Fitting a minibinder to a helical face of a PIN domain

A surface that mixes grease and charge poses an awkward chemical problem. Covering its nonpolar side chains releases water, which is favorable, but covering the charged groups next to them costs energy unless they find new partners. Our target, a PIN domain-containing protein from Nitrososphaerota, has such a site, with methionines and valines lying among lysines and glutamates.

Target sequence: MQVLCDTSFLMVLVEKPIKYIDRVEHEFGRLDFIVPEIVVDELRRLAEKAGPKRAMMAKTAIEVVGAKFKQVQVPEAAHVDDAIVEYATENKCAVATIDTNLRRRLIANQVLVLTLSRDRLVVANPNLG

Starting binder sequence: SRKARNAFVSRQASAVIARLREKGKLTDQVERIIRNHRERAEAVGKTDRETRLLFGAFLRFFLQ

The two are predicted to dock like this:
Amino acid sequence: MQVLCDTSFLMVLVEKPIKYIDRVEHEFGRLDFIVPEIVVDELRRLAEKAGPKRAMMAKTAIEVVGAKFKQVQVPEAAHVDDAIVEYATENKCAVATIDTNLRRRLIANQVLVLTLSRDRLVVANPNLG
Amino acid sequence: SRKARNAFVSRQASAVIARLREKGKLTDQVERIIRNHRERAEAVGKTDRETRLLFGAFLRFFLQ
């Protein structure tokens, strides 16, 4: 199952270990995390303009994405969240995010959402609707 | 102290590199990413706990 990562999820991914990925994979199949290029652009801006801790995490996230994640192009949109919702709906992929507003939009569009409860990977809408 | 914190960060980076080498997952690129992260953590002044969590995440993605 393809899982599109937003900036919020990638920042947490490099900050702390995430539990229960294997449990989610047992229920939903292998998770193939992918990253939109517009999210990499946002990480570059954080690397330049955020405070020291967030800039450090963004720099490391960019390197990890380049080494281990498939990057995908998404349709241009005025806002990153619009591009993510549009891509996930059209390609029927899941989205990994900790952003509450993006999560609500994705659920409303019947997109499977992976999020974090503390350090645990959870599916926000396991029944899709 | 700063010196003790930097020694801890260095030990954690070495342990991650050693484990990746043992599993046959260490490439020059992966090793460079770990060293770069260590240097950034030392410069920012992360606590021992925060640094331990960061290197744990590297193990999750680079070992699998």

The 64-residue minibinder meets the target with its second and third helices and the loop between them. All structures and binding outcomes here are computed, and none has been measured. Each variant is made from, and compared with, the best design so far, called the parent.

Variant 1. H37L, in the binder's second helix, is expected to reduce affinity. The parent's histidine rests against the target's M56 and T60 and forms a hydrogen bond with T60. Leucine is similar in bulk but cannot make that bond, which may be the cost. The variant cannot be placed reliably on the target, so its contacts are unknown. H37 stays.

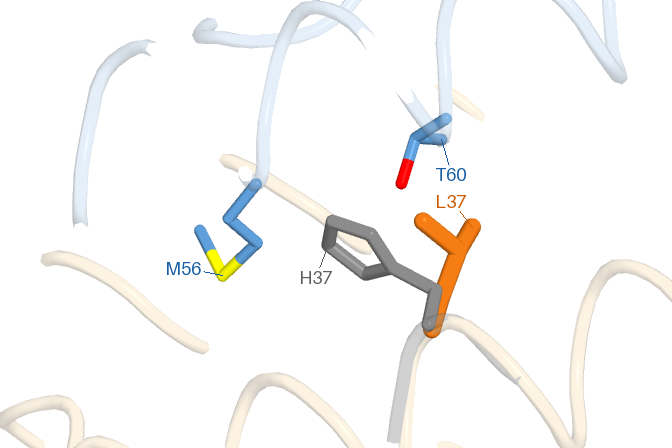
H37L overlaid on the parent's pose, with the old side chain in gray, the new one in orange and target residues M56 and T60 in blue. Throughout, dashed lines are the polar contacts of just the one model drawn; the text counts only contacts that most of the models share.

Variant 2. Together, I33L and L53G are predicted to be very harmful. In the parent, I33 on the second helix touches the target's E63, while L53 on the third covers the target's K16 and P17. Glycine removes that cover and tends to destabilize helices, but with two changes and no dependable model of the complex, neither can be singled out. Both are dropped.

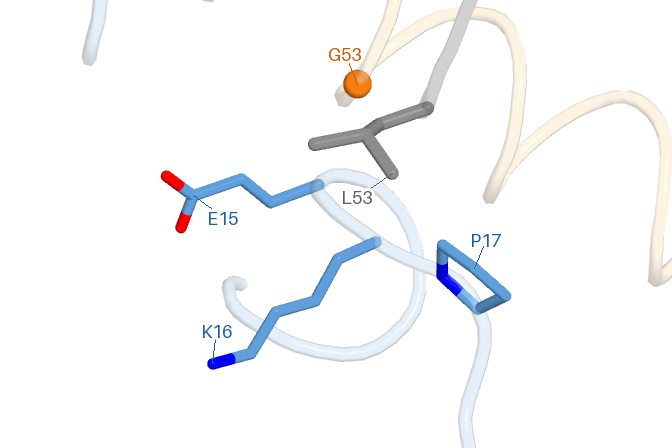
L53G overlaid on the parent's pose, beside target residues E15, K16 and P17.

Variant 3. The pair K46F and R60Q is expected to enhance affinity greatly. In the binder's loop, K46 touches the target's M56 but puts a positive charge near the target's K53. Phenylalanine removes that charge and lies against K53, M56 and M57, whose long side chains suit an aromatic ring. On the third helix, Q60 trades arginine's contact with the target's I21 for contact with its P17 and a hydrogen bond to its I18 backbone. Either change could account for the gain, and this variant becomes the parent.

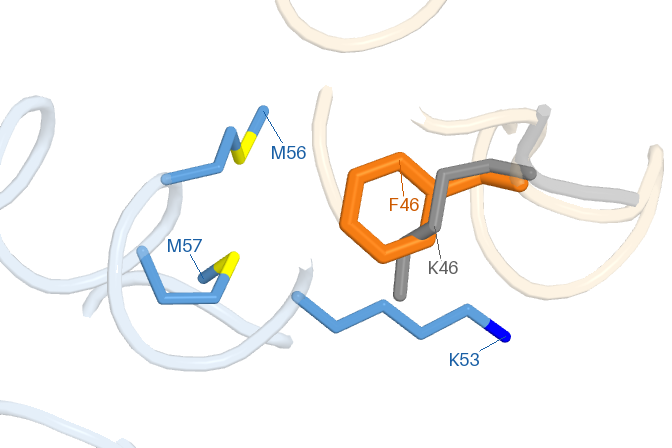
K46F with target residues K53, M56 and M57.

Variant 4. N36R is predicted to be harmful. On the second helix, asparagine's hydrogen bond to the target's E63 gives way to a salt bridge. That looks attractive locally, but the binder's Q29 loses the target's A67, and its L54 loses the target's E15 and M57. Accommodating the longer side chain may shift the binder, so the parent keeps N36.

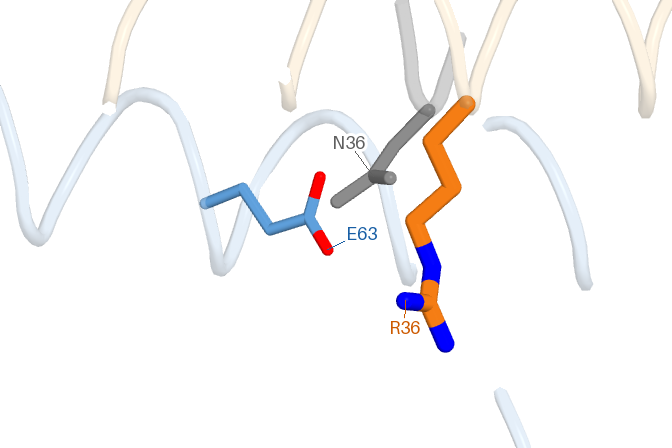
N36R with target residue E63.

Variant 5. With R40Y, affinity is expected to fall sharply. The arginine, on the second helix, lies along the target's M56 and K59 and forms a salt bridge with its E63. Tyrosine still touches M56 and finds a hydrogen bond to the target's P52 backbone, but it has no positive charge. The binder's N36 also loses its bond to E63, so that glutamate is probably left poorly paired. R40 is retained.

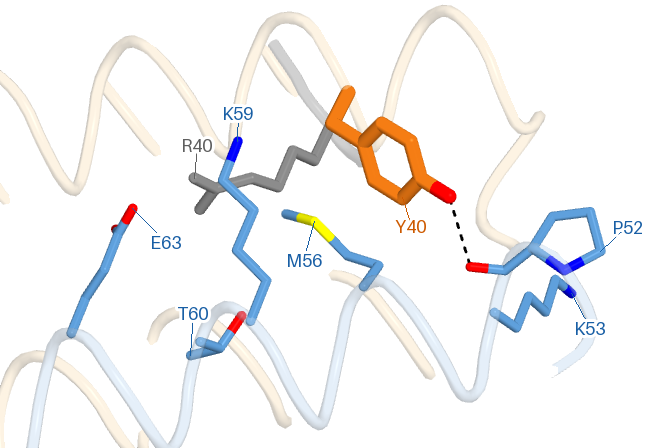
R40Y among target residues P52, M56, K59 and E63.

Variant 6. A57F, on the third helix, is predicted to do considerable harm. Alanine sits against the target's V14 and K16, and phenylalanine extends that reach to its L13 and V64. Although other contacts appear too, the binder's N36 loses its hydrogen bond and its L54 parts from the target's E15 and M57. The ring may wedge apart surfaces that fit closely around a methyl group. The parent is unchanged.

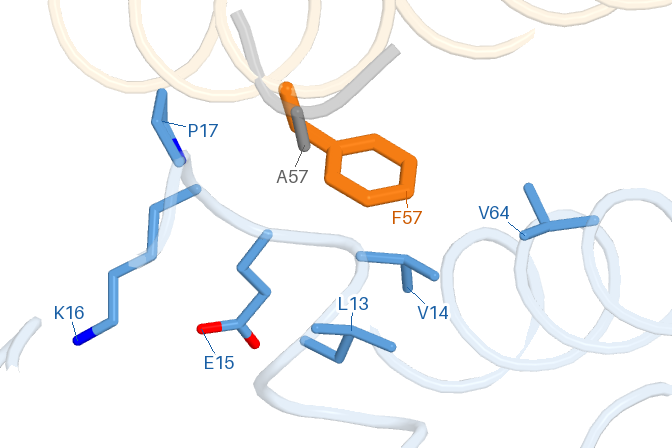
A57F among target residues L13, V14, K16 and V64.

Variant 7. R40K is expected to reduce affinity substantially. Lysine keeps the positive charge and the contact with the target's M56, yet it neither touches the target's K59 nor bridges to its E63. The binder's N36 and L54 lose contacts as well. Charge alone seems insufficient: arginine's longer reach and flat, hydrogen-bonding tip probably matter, and it stays.

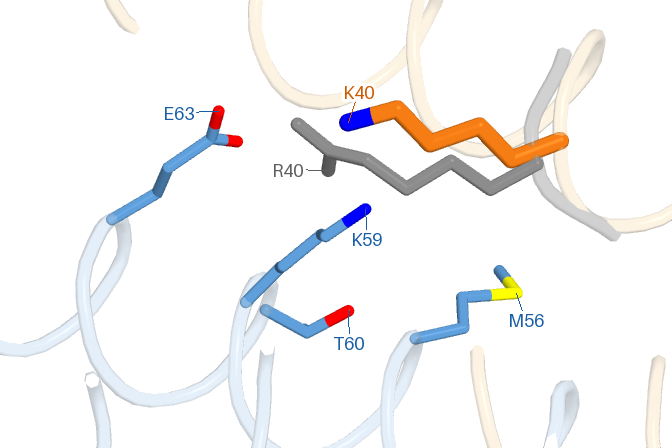
R40K with target residues M56, K59, T60 and E63.

Variant 8. The prediction for R40V is strongly harmful. Of arginine's target partners, the short valine keeps only M56. The binder's E50 and F62 pick up contacts, while its Q29, N36 and L54 lose some. As with tyrosine and lysine, the loss of polar bonds to the target's E63 is a likely cause, and the change is set aside.

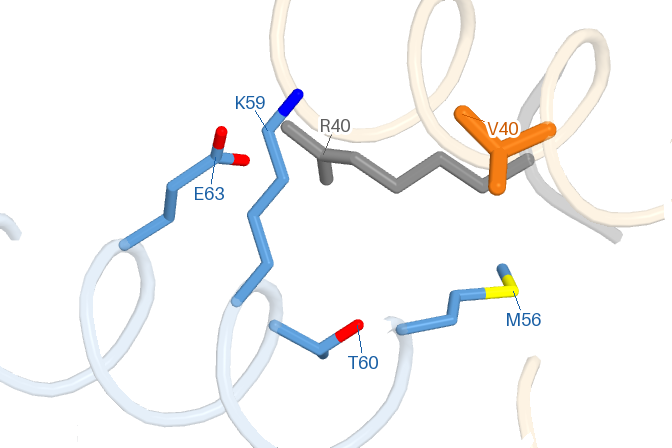
R40V with target residues M56, K59, T60 and E63.

Variant 9. G56T is expected to reduce affinity. This third-helix glycine only grazes the target's P17, whereas threonine settles against it, as do the binder's L53 and A57. Meanwhile A57 leaves the target's V14. The helix may be tipping away from a more useful nonpolar contact, so G56 remains.

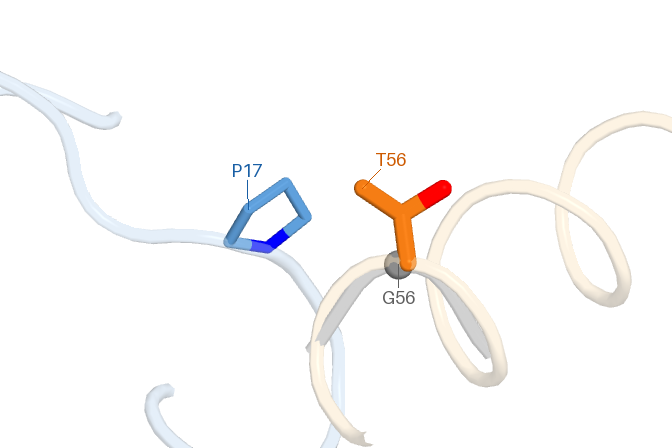
G56T beside target residue P17.

Variant 10. Q29T is predicted to be harmless, with no clear benefit. Glutamine on the second helix leans on the target's A67, which the shorter threonine scarcely reaches. This peripheral contact appears to contribute little. With nothing gained, the parent keeps Q29.

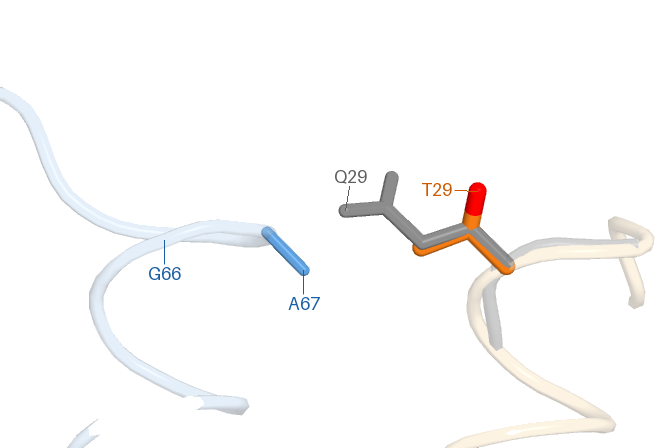
Q29T beside target residues G66 and A67.

Variant 11. Combining H37Y with E50M is expected to reduce affinity severely. The parent's H37 hydrogen-bonds to the target's T60, and its E50, on the third helix, forms a salt bridge with the target's K53. Tyrosine may be too large for the first site, and methionine cannot pair with a charge at the second. The variant's placement is too uncertain to check either idea, and neither change is kept.

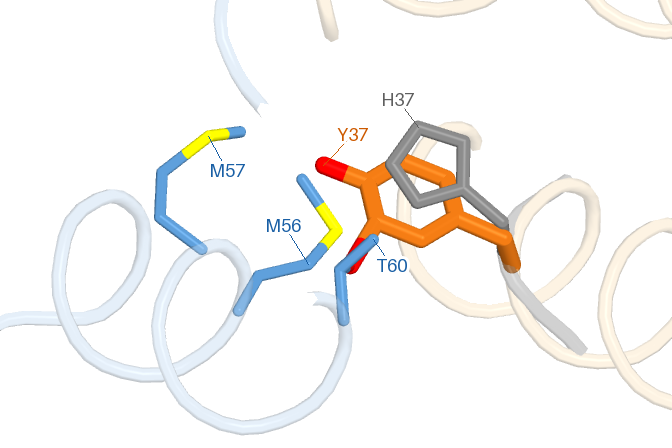
H37Y with target residues M56, M57 and T60.

Variant 12. F62Q, near the end of the third helix, is predicted to be very harmful. In the parent, the ring only brushes the target's V64, A67 and K68, and the variant yields no trustworthy bound arrangement. Such light contacts do not explain so large an effect. The phenylalanine, which stays, might shield a nonpolar patch or support the binder's own fold.

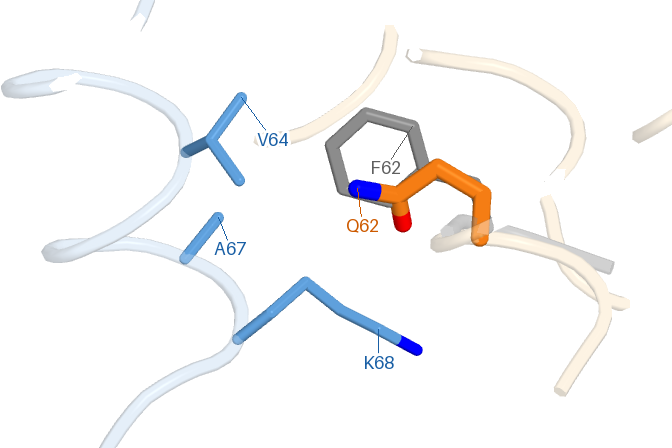
F62Q with target residues V64, A67 and K68.

Variant 13. F61I is expected to enhance affinity. Both side chains reach from the third helix to the target's nonpolar L13, V14 and V64. Isoleucine gives up contact with the target's F69 and rests against its K68, where phenylalanine makes a backbone hydrogen bond. The binder's F62 also closes onto V64, suggesting that a smaller hydrophobic residue lets the helix end sit more snugly. This variant is the new parent.

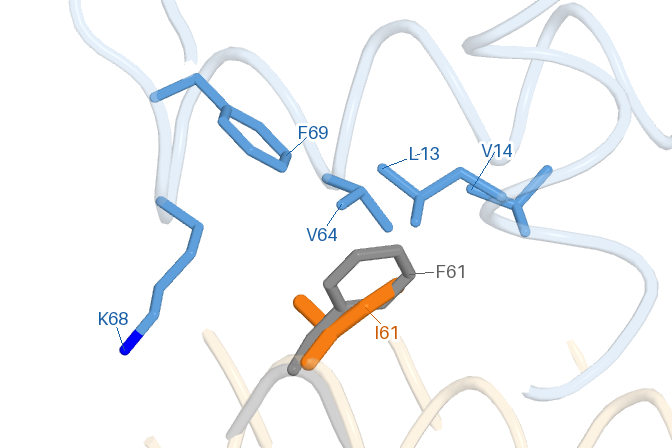
F61I among target residues L13, V14, V64, K68 and F69.

Variant 14. L54H, also on the third helix, is predicted to be helpful. Histidine keeps leucine's contacts with the target's E15 and M57, though a backbone hydrogen bond to E15 disappears. On the second helix, I33 now reaches the target's V64, and H37 the target's M57. A flat, partly polar ring may suit a spot between a glutamate and a methionine, allowing both helices to settle. The change is carried forward.

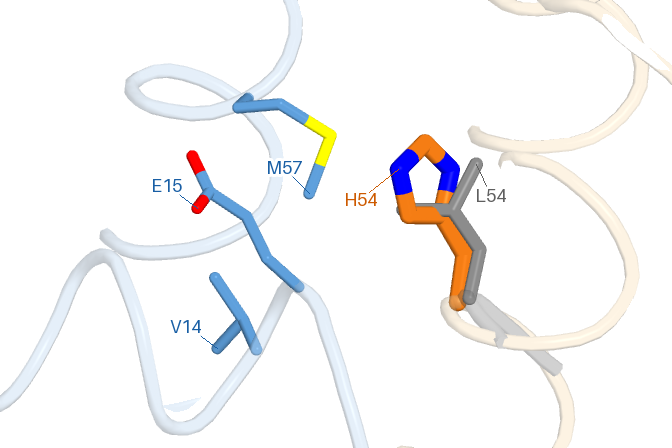
L54H with target residues V14, E15 and M57.

Variant 15. Making F46L and L53R together is expected to leave affinity about the same. The parent's F46 lies against the target's K53 and M57, while leucine only skims its K53 and M56. At binder position 53, arginine preserves the contact with the target's K16, and elsewhere the binder's H37 gains the target's M56. The changes could each be neutral or could offset one another. The parent stands.

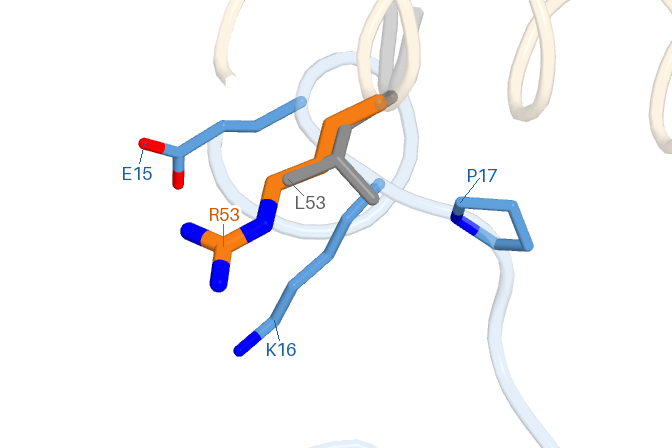
L53R beside target residues E15, K16 and P17.

Variant 16. A large reduction in affinity is predicted for A57R. Alanine contacts the target's V14 and K16, whereas arginine meets its K16 and P17. The binder's V44, F46 and L53 all lose contacts too. Since a bulky aromatic residue and a long charged one both fare badly here, limited room is the simplest inference. A57 stays.

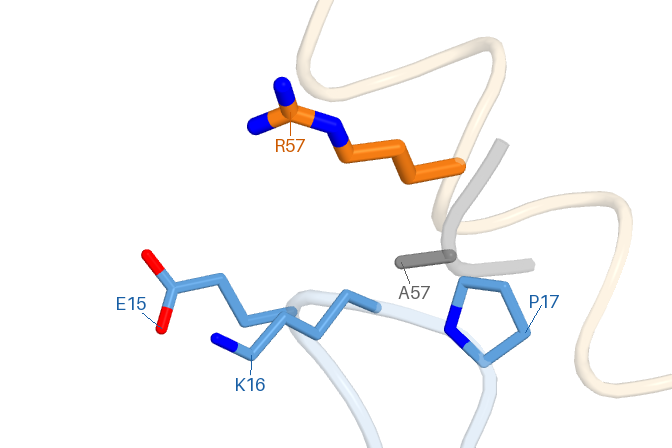
A57R with the parent overlaid on the variant's pose, beside target residues E15, K16 and P17.

Variant 17. On its own, F46L is predicted to be harmful. Leucine touches the target's K53 and M56 but misses its M57, which the ring reaches. Despite some new contacts elsewhere, the binder's V44 also comes away from K53 and M56, so the larger side chain may help seat this end of the binder. F46 is kept. Comparison with variant 15 suggests that L53R compensates for F46L there, although the contacts do not show how.

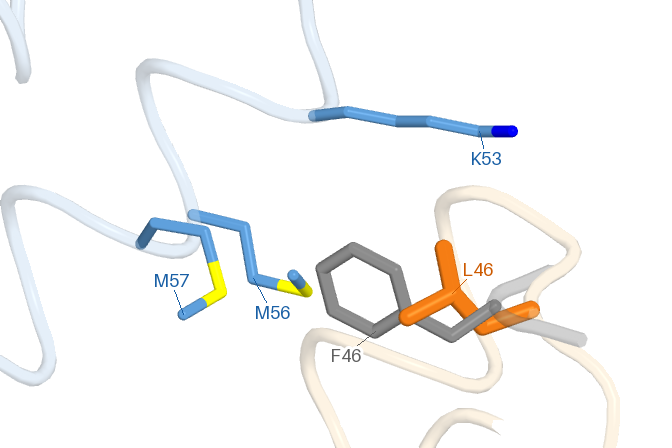
F46L with target residues K53, M56 and M57.

Variant 18. R40F is expected to reduce affinity greatly. In this parent, arginine hydrogen-bonds to the target's T60 as well as lying along its M56 and K59 and pairing with its E63. Phenylalanine can supply neither the hydrogen bond nor the salt bridge, a plausible reason for the result, though no reliable bound structure emerges. The parent keeps R40.

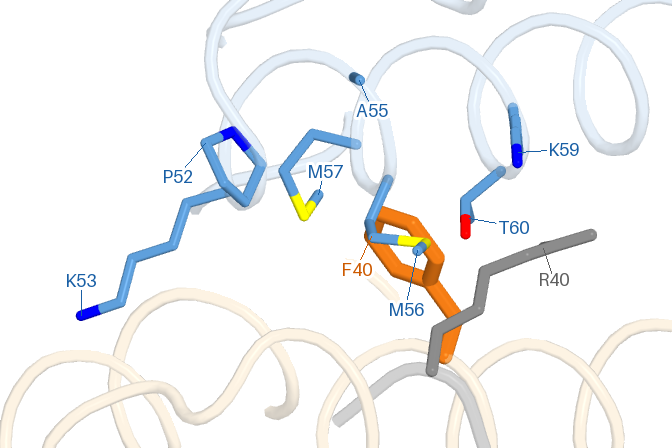
R40F overlaid on the parent's pose, among target residues including P52, M56, K59 and T60.

The best design overall is variant 14, which carries K46F, L54H, R60Q and F61I and is predicted to bind far better than the starting binder.

Final binder sequence: SRKARNAFVSRQASAVIARLREKGKLTDQVERIIRNHRERAEAVGFTDRETRLHFGAFLQIFLQ

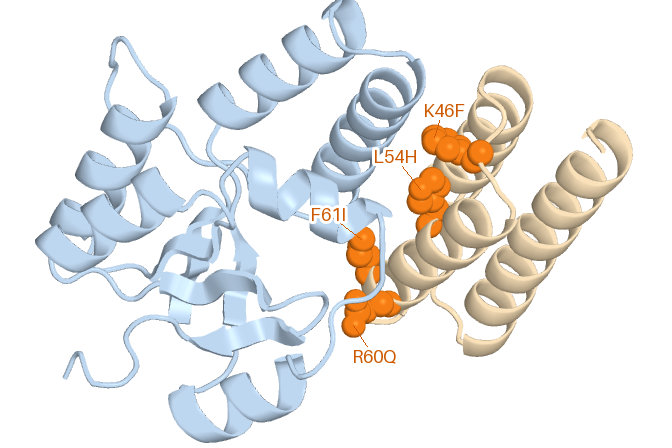
The final complex, with the target in pale blue, the binder in pale orange and the side chains changed by K46F, L54H, R60Q and F61I as orange spheres.

For this target, the predictions favor a precise polar center flanked by nonpolar packing. On the binder's second helix, that means arginine at 40 to pair with the target's E63, asparagine at 36 to hydrogen-bond to the same glutamate, and histidine at 37 facing the target's T60. Every replacement tried for R40, even lysine, is predicted to be very harmful, while the peripheral position 29 tolerates threonine.

On one flank, the predictions prefer phenylalanine at binder position 46, against the target's K53 and M57, and histidine at 54, between the target's E15 and M57. On the other, they favor a compact hydrophobic isoleucine at 61, facing the target's L13, V14 and V64, with phenylalanine beside it at 62. Glutamine at 60 offers a hydrogen bond to the target's backbone, though its benefit is never tested alone.

The predictions argue against added bulk at binder positions 56 and 57, where glycine and alanine appear to let the third helix lie close to the target's V14. They also discourage leaving the target's E63 without partners and, less certainly, placing a positive charge beside its K53. Throughout, a new local contact is worth weighing against what it displaces elsewhere in the modelled interface.